The target is the HTH-type transcriptional regulator NsrR from Oceanobacillus iheyensis.

Target sequence: MNLKKYTDYALRVLIFTGLKSDQELANIKEIAEVYQISQEHLRKVVHELTKMELVVTIRGRNGGIKLAKPASEINIGLLIRQLENDFVLLECFDKGTNHCVISPGCTLKHVINKALVAFFKVLEEYTLEDLIKNEEELLALMGIEKV

Starting minibinder sequence: SHALPDFMLELLEKDPEGFLEFLKNFDWDGLSPQETERALDFLYIQMGMDEDEEDEEESPLMREAKREAKRVVERLEKMQEEYRRREEKHKKKQ

Co-folded model of the target and the binder:
Amino acid sequence: MNLKKYTDYALRVLIFTGLKSDQELANIKEIAEVYQISQEHLRKVVHELTKMELVVTIRGRNGGIKLAKPASEINIGLLIRQLENDFVLLECFDKGTNHCVISPGCTLKHVINKALVAFFKVLEEYTLEDLIKNEEELLALMGIEKV
Amino acid sequence: SHALPDFMLELLEKDPEGFLEFLKNFDWDGLSPQETERALDFLYIQMGMDEDEEDEEESPLMREAKREAKRVVERLEKMQEEYRRREEKHKKKQ
């Protein structure tokens, strides 16, 4: 199973941004350096996160981006569902490309769908806050100075 | 709607020279208050105005685009301040 690169980058932006304090905001150059991701890709990611109302821009001398709502209110399962809106494991899940002749009664389709439900059910038990609990260790690994 | 920021992002990615010309020629004064704020946020973040130092590896085209974006941001900030002043007058009359 492989999530989109875009989803991976979105999660990394949110984790990095959530680790920052209200006094020290994240910026694209900094995130790009920490994760070794191109600024071009991050600009697209940040634009989408802004549209999803997950980050906001703070303008000015010490500006950047911050979370638009508390990390405890950002559900990981719902986030991944939204970012993976065309998530298809089998050809027969996609009505536009389905060529399987046994699709209506297919046991394989049923079993895989059940696994997908369980996959997202587990992810929906976690928030962004849960992912950043080891703040001190994560900050040290990322080279972020606490303010 | 995020139509203007979406358009600017696509233009910046696919046609940087066209993006520069767009910055110079677009009718910024015609934006609504919401469109103004979204354009400001886009330009501030996407053109690196939250950064302390310039990236010397940038092309001359991108450097010129950043200079023009600063001029546009200044224009939009004046517009945003004017909208805020009008809103405060309205609230005081209530």
């Amino acid at each position: 199973m492989n999530l989109k690169k875009y989803t991976d980058y979105a999660l990394r932006v949110l984790i990095f941004t959530g680790l920052k304090s209200d006094q020290e905001l994240a910026n694209i150059k900094e995130i790009a350096e920490v994760y070794q991701i191109s600024q071009e890709h991050l600009r697209k990611v940040v634009h989408e996160l802004t549209k999803m109302e997950l980050v906001v821009t703070i303008r000015g001398r010490n500006g950047g981006i911050k979370l638009a709502k508390p990390a405890s209110e950002i559900n990981i399962g719902l986030l991944i569902r939204q970012l993976e809106n065309d998530f298809v494991l089998l050809e027969c899940f996609d009505k536009g490309t389905n060529h399987c002749v046994i699709s209506p009664g297919c046991t394989l389709k049923h079993v895989i769908n059940k696994a997908l439900v369980a996959f997202f059910k587990v992810l929906e038990e976690y928030t962004l806050e849960d992912l950043i609990k080891n703040e001190e260790e994560l900050l040290a690994l990322m080279g972020i100075e606490k303010v | 709607s995020h139509a203007l920021p979406d358009f600017m992002l696509e233009l910046l990615e696919k046609d940087p020279e066209g993006f520069l010309e767009f910055l110079k020629n677009f009718d910024w004064d015609g934006l609504s208050p919401q469109e103004t704020e979204r354009a400001l946020d886009f330009l501030y973040i996407q053109m690196g105005m939250d950064e302390d130092e310039e990236d010397e590896e940038e092309s001359p085209l991108m450097r010129e685009a950043k200079r023009e974006a600063k001029r546009v941001v200044e224009r939009l900030e004046k517009m945003q301040e004017e909208y805020r002043r009008r809103e405060e007058k309205h609230k005081k009359k209530q």

All structures and outcomes described here are computed predictions, and none has been confirmed by experiment.

Step 1 makes the substitution Y44I in helix 3 of the starting design, the initial template. Binder Y44 lies against target T57, R59, G60 and G63 and hydrogen-bonds to the G60 backbone. The modeled complex suggests that Y44I greatly loosens binding, and the template is kept. The variant cannot be placed reliably on the target. Isoleucine lacks both the ring and the hydroxyl, which probably let tyrosine cover this glycine-rich loop and bond to its backbone.

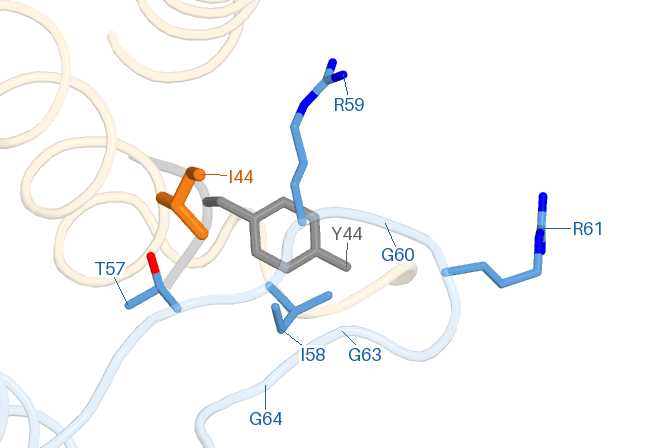
Y44I is shown with the old side chain in gray, the new one in orange, and target residues including T57, R59, G60 and G63 in blue. Throughout, dashed lines are the polar contacts of just the one model drawn; the text follows the consensus of the predictions, so the two can differ.

Step 2 introduces E13D in helix 1, where binder E13 forms a salt bridge with target K44 but sits near the like-charged target E40. The binder with E13D is predicted to outbind the template by a wide margin and replaces it. D13 keeps both neighbors, while binder E51 gains a contact with target N27. The shorter acid may fit better between the two charges, but such similar contacts do not explain the size of the gain.

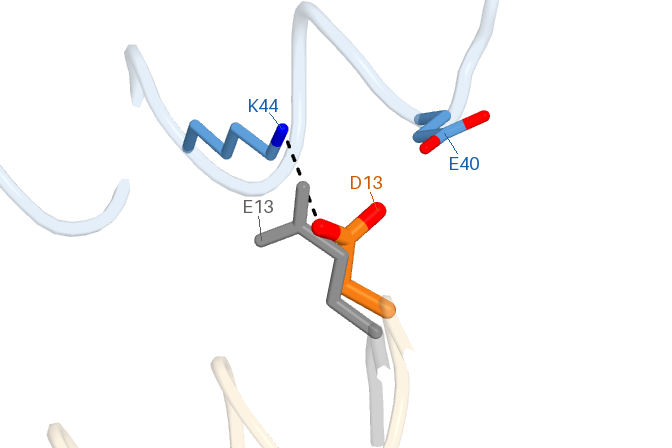
E13D is shown beside target E40 and K44.

Step 3 combines L40D, D41Y and Q46W in helix 3. Binder L40 rests on target R59, D41 touches target T57 and pairs with R59, and Q46 lies along target R43, hydrogen-bonding to its backbone. This variant is expected to be a far worse binder than the template and is dropped. No dependable binding mode emerges. Losing the salt bridge and adding two bulky rings could both contribute, but their effects cannot be separated.

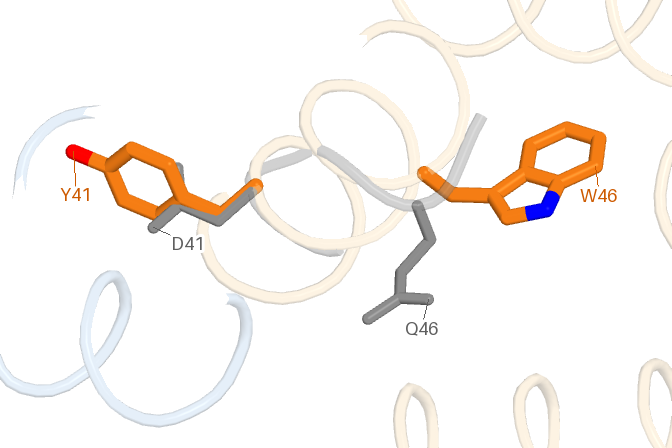
Q46W and D41Y are shown with the previous binder overlaid on the new pose.

Step 4 tests P5H, F42S and D55T. Binder P5 in helix 1 and F42 in helix 3 only graze target H47, as the loop residue D55 does target Q39. Modeling suggests that these substitutions sharply weaken binding, so the template stands. The variant's placement is uncertain. Such marginal contacts do not account for the loss, although removing the phenylalanine may disturb the binder's own packing.

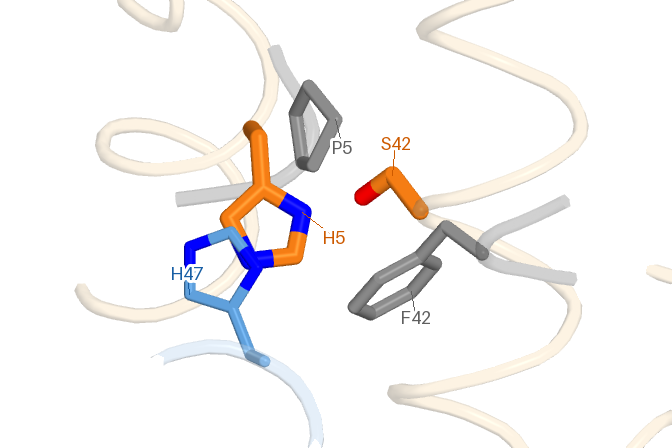
P5H and F42S are shown with target H47.

Step 5 introduces L12W, D41W and Q46W. Binder L12 in helix 1 brushes target R43, while D41 engages target T57 and R59, and Q46 bonds to the R43 backbone. The resulting binder is predicted to underperform the template badly and is discarded. It has no well-defined position on the target. Three tryptophans may be too bulky here, and they also displace two polar interface residues.

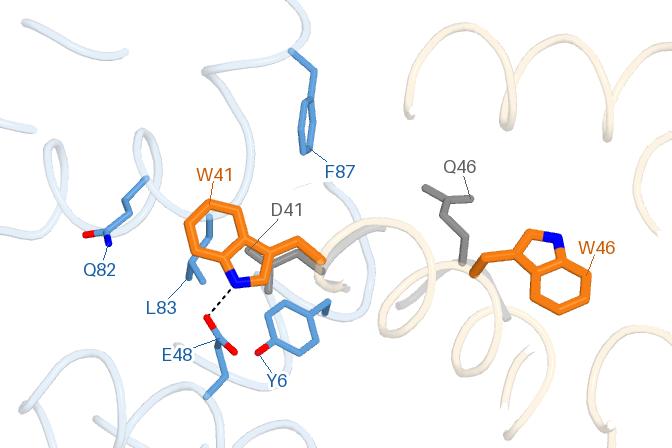
D41W and Q46W are shown with target Y6, E48, Q82, L83 and F87, with the previous binder overlaid on the new pose.

Step 6 makes P5T, L40A and K92H. Binder P5 lightly touches target H47, L40 contacts target R59, and K92 in helix 4 has no lasting target contact. The variant is computed to be a better binder and becomes the template. The new side chains have the same contacts as the old. Elsewhere, binder Y44 gains a hydrogen bond to the target G63 backbone and binder E77 a salt bridge to R59, while binder L9 and E51 lose contacts. No single substitution can be credited.

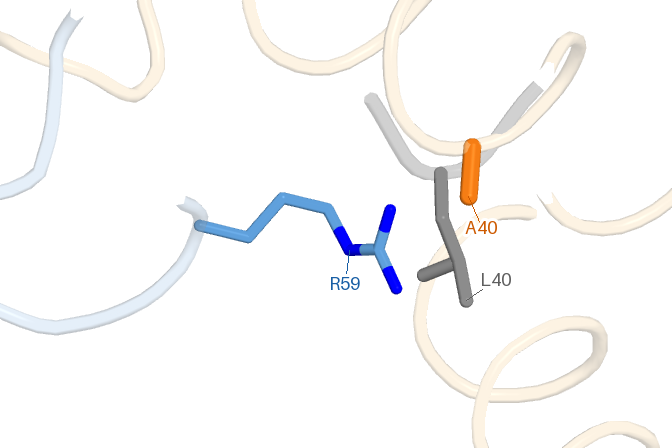
L40A is shown beside target R59.

Step 7 applies A40L alone, restoring leucine where binder A40 meets target R59. The modeled complex suggests that binding is essentially unchanged, and the template keeps alanine. L40 also touches R59. Binder L9 and E51 recover their contacts, while Y44 loses target G63 and E77 loses its salt bridge. The two arrangements appear comparable, so L40A alone is unlikely to explain the preceding gain.

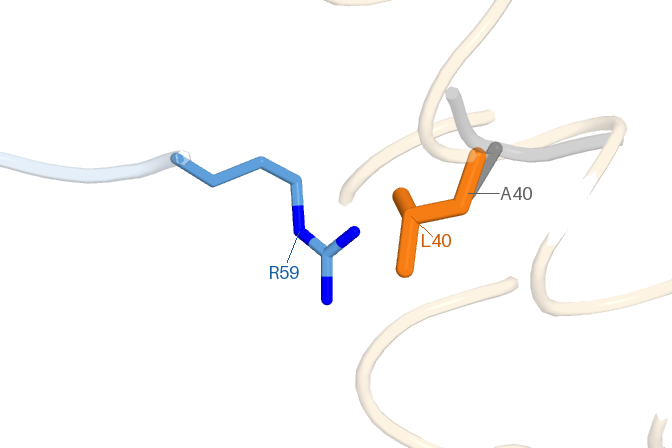
A40L is shown beside target R59.

Step 8 combines H2D, F42H and G48M. Binder H2, in the N-terminal loop, contacts target K51, F42 now rests against target H47, and the loop residue G48 skims target R43. This binder is predicted to roughly match the template and is not adopted. D2 still touches K51, H42 adds a hydrogen bond to H47, and M48 finds no stable partner. Binder M49 gains contacts with target N27, I28 and G64, but losses at binder Y44, I45 and E51 may offset these additions.

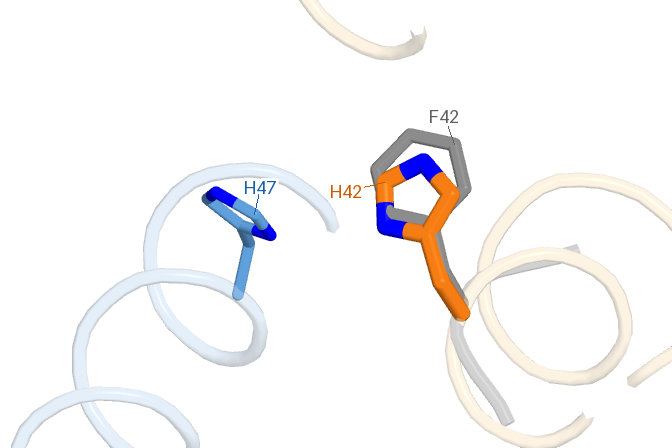
F42H is shown next to target H47.

Step 9 tests A40Y, again at the alanine facing target R59. The variant is expected to be a worse binder than the template and is set aside. Y40 contacts R59, which now pairs with binder E37 instead of E77, and binder Y44 shifts from target G63 toward G60. Leucine lost the same G63 and E77 contacts without penalty, so the larger ring may simply fit less well beside the arginine.

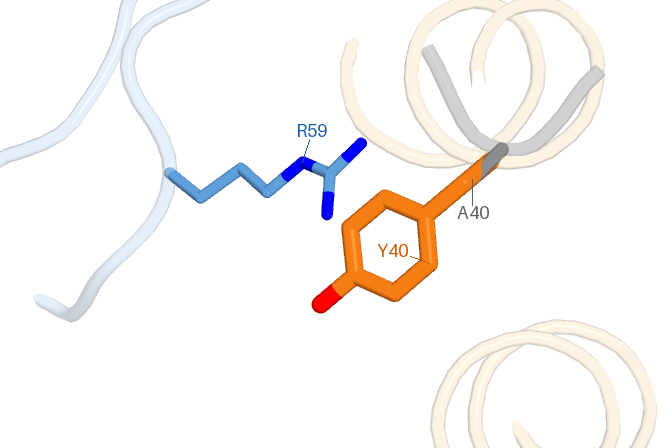
A40Y is shown beside target R59.

Step 10 introduces D41K, Y44T and D50Q. Binder D41 pairs with target R59, Y44 bonds to the backbone of target G60 and G63, and the loop residue D50 sits at the edge of target N27, I28, G63 and G64. Modeling points to much looser binding, and the template is retained. The variant has no trustworthy docked position. A lysine facing R59 and the loss of the tyrosine are both plausible causes.

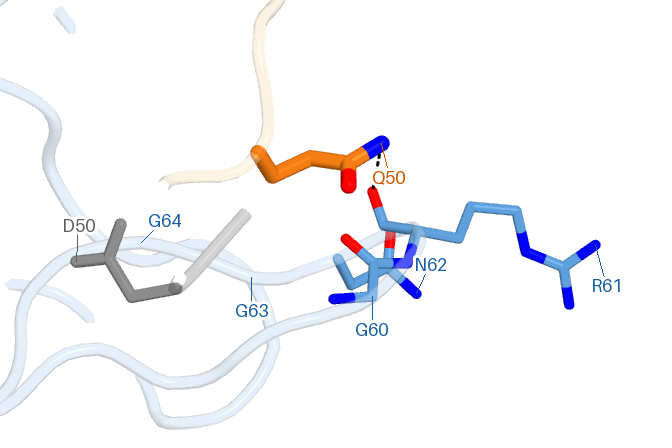
D50Q is shown with target G60 through G64, with the previous binder overlaid on the new pose.

Step 11 makes D13E, Q46M and H92K. Binder D13 pairs with target K44 near target E40, Q46 hydrogen-bonds with target R43, and H92 has no persistent target contact. The new binder is predicted to perform about as well as the template, which stays. E13 keeps the salt bridge without closely approaching E40. M46 loses the hydrogen bonding but lies against R43 and K44, and binder D50 gains a salt bridge to R43. These changes may balance, and aspartate at position 13 seems dispensable in this combination.

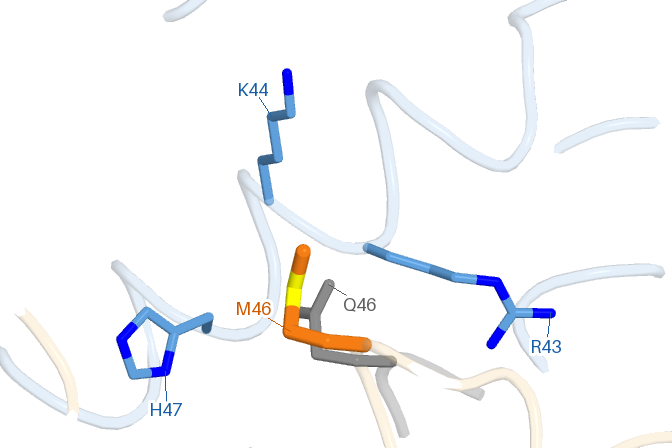
Q46M is shown among target R43, K44 and H47.

Step 12 tests E51L in the loop after helix 3, where binder E51 leans on target K29. The variant is computed to be about as good a binder as the template and is not carried forward. L51 keeps the K29 contact, and binder Y44 loses its hydrogen bond to target G63. Position 51 probably relies more on contact with the lysine's hydrocarbon chain than on charge.

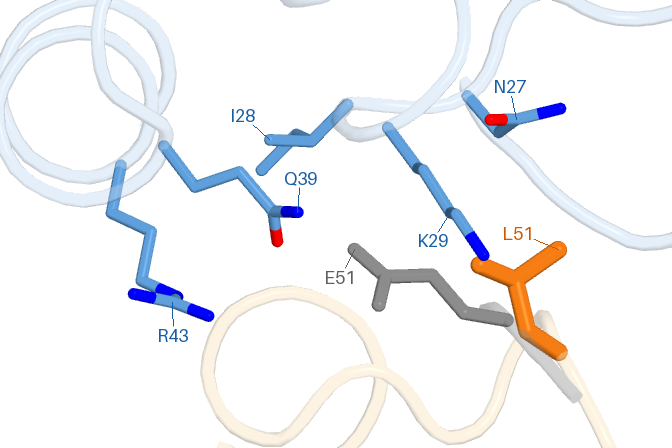
E51L is shown with target N27, I28, K29, Q39 and R43.

Step 13 combines D41N, Y44W and Q46K. Binder D41 forms the salt bridge to target R59, Y44 bonds to target G60 and G63, and Q46 bonds to target R43. The modeled complex suggests far weaker binding, leaving the template in place. N41 holds R59 by a neutral hydrogen bond, W44 covers the target loop without bonding to its backbone, and K46 merely touches R43. New salt bridges from binder E37 and D50 apparently cannot make up for the lost polar interactions and a positive charge beside R43.

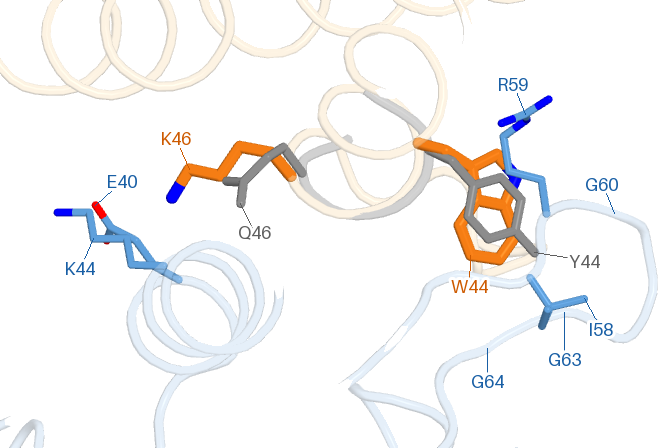
Y44W and Q46K are shown with target residues including E40, K44, R59, G60 and G63.

Step 14 introduces Q80E, K91H and K93H in helix 4. Binder Q80 hydrogen-bonds to target R59, while neither lysine consistently reaches the target. This binder is predicted to outbind the template slightly and takes its place. E80 forms a salt bridge with R59, and the histidines make no steady contact. The added charge pair is the likeliest contributor, although it is not tested alone.

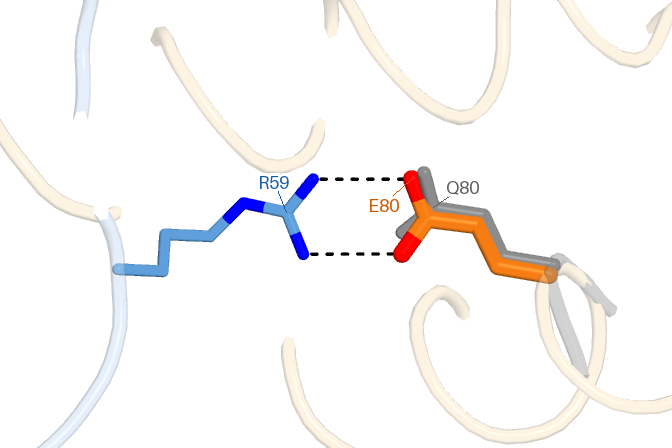
Q80E is shown beside target R59.

Step 15 makes F42T, Q46Y and D50Y. Binder F42 contacts target H47, Q46 bonds to the target R43 backbone, and D50 lies against target N27 and G64. The variant is expected to be a much worse binder than the template and is rejected. T42 hardly reaches H47, and Y46 touches target R43 and K44 without the backbone bond. Y50 meets target I28 and hydrogen-bonds to target Q39 and R43. Binder L9 and D13 lose their packing against K44, suggesting that the substitutions together shift how the helices sit.

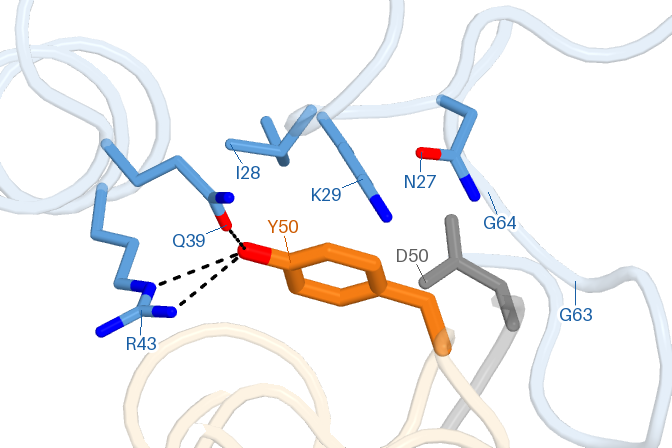
D50Y is shown with target residues including N27, I28, Q39, R43 and G64.

The best design overall comes from step 14. It carries P5T, E13D, L40A, Q80E, K91H, K92H and K93H, has a confidently modeled interface, and is predicted to bind far better than the starting design.

Final sequence: SHALTDFMLELLDKDPEGFLEFLKNFDWDGLSPQETERAADFLYIQMGMDEDEEDEEESPLMREAKREAKRVVERLEKMEEEYRRREEKHHHHQ

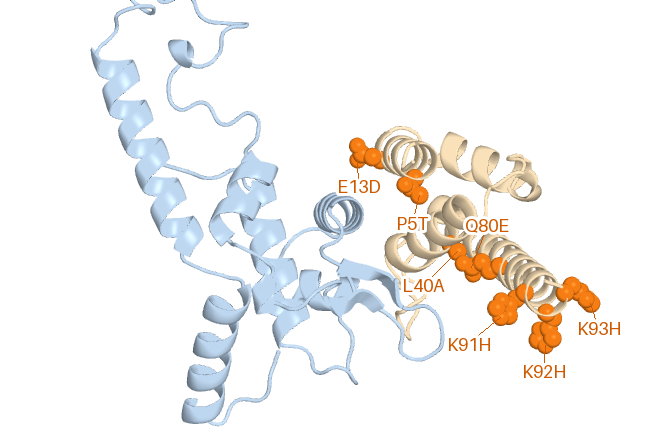
The whole final complex is shown with the target in pale blue, the binder in pale orange, and side chains that differ from the start as orange spheres.

The predictions favor a binder that sets helix 3 against the target segment from T57 to I65. Binder position 44 is best served by tyrosine, whose ring covers this surface while its hydroxyl can reach the loop backbone. Beside it, I45 supplies hydrophobic contact with target I28 and I65, though it is never varied. Target R59 favors acidic partners, supplied by binder D41, E77 and E80, with alanine or leucine at position 40. On helix 1, binder D6 and D13 pair with target K51 and K44, respectively, and L9 rests against target K44 and H47. Aspartate is strongly preferred to glutamate at position 13 when changed alone.

The models accept phenylalanine or histidine at binder position 42 and glutamine or methionine at 46, at least in the combinations tried, and glutamate or leucine at 51. They disfavor isoleucine at 44 and tyrosine at 40. Every variant that removes the acid at 41, puts a small polar residue at 42, or places an aromatic residue or lysine at 46 is also predicted to bind far worse. Those choices are best avoided, although the evidence against them comes only from combined substitutions.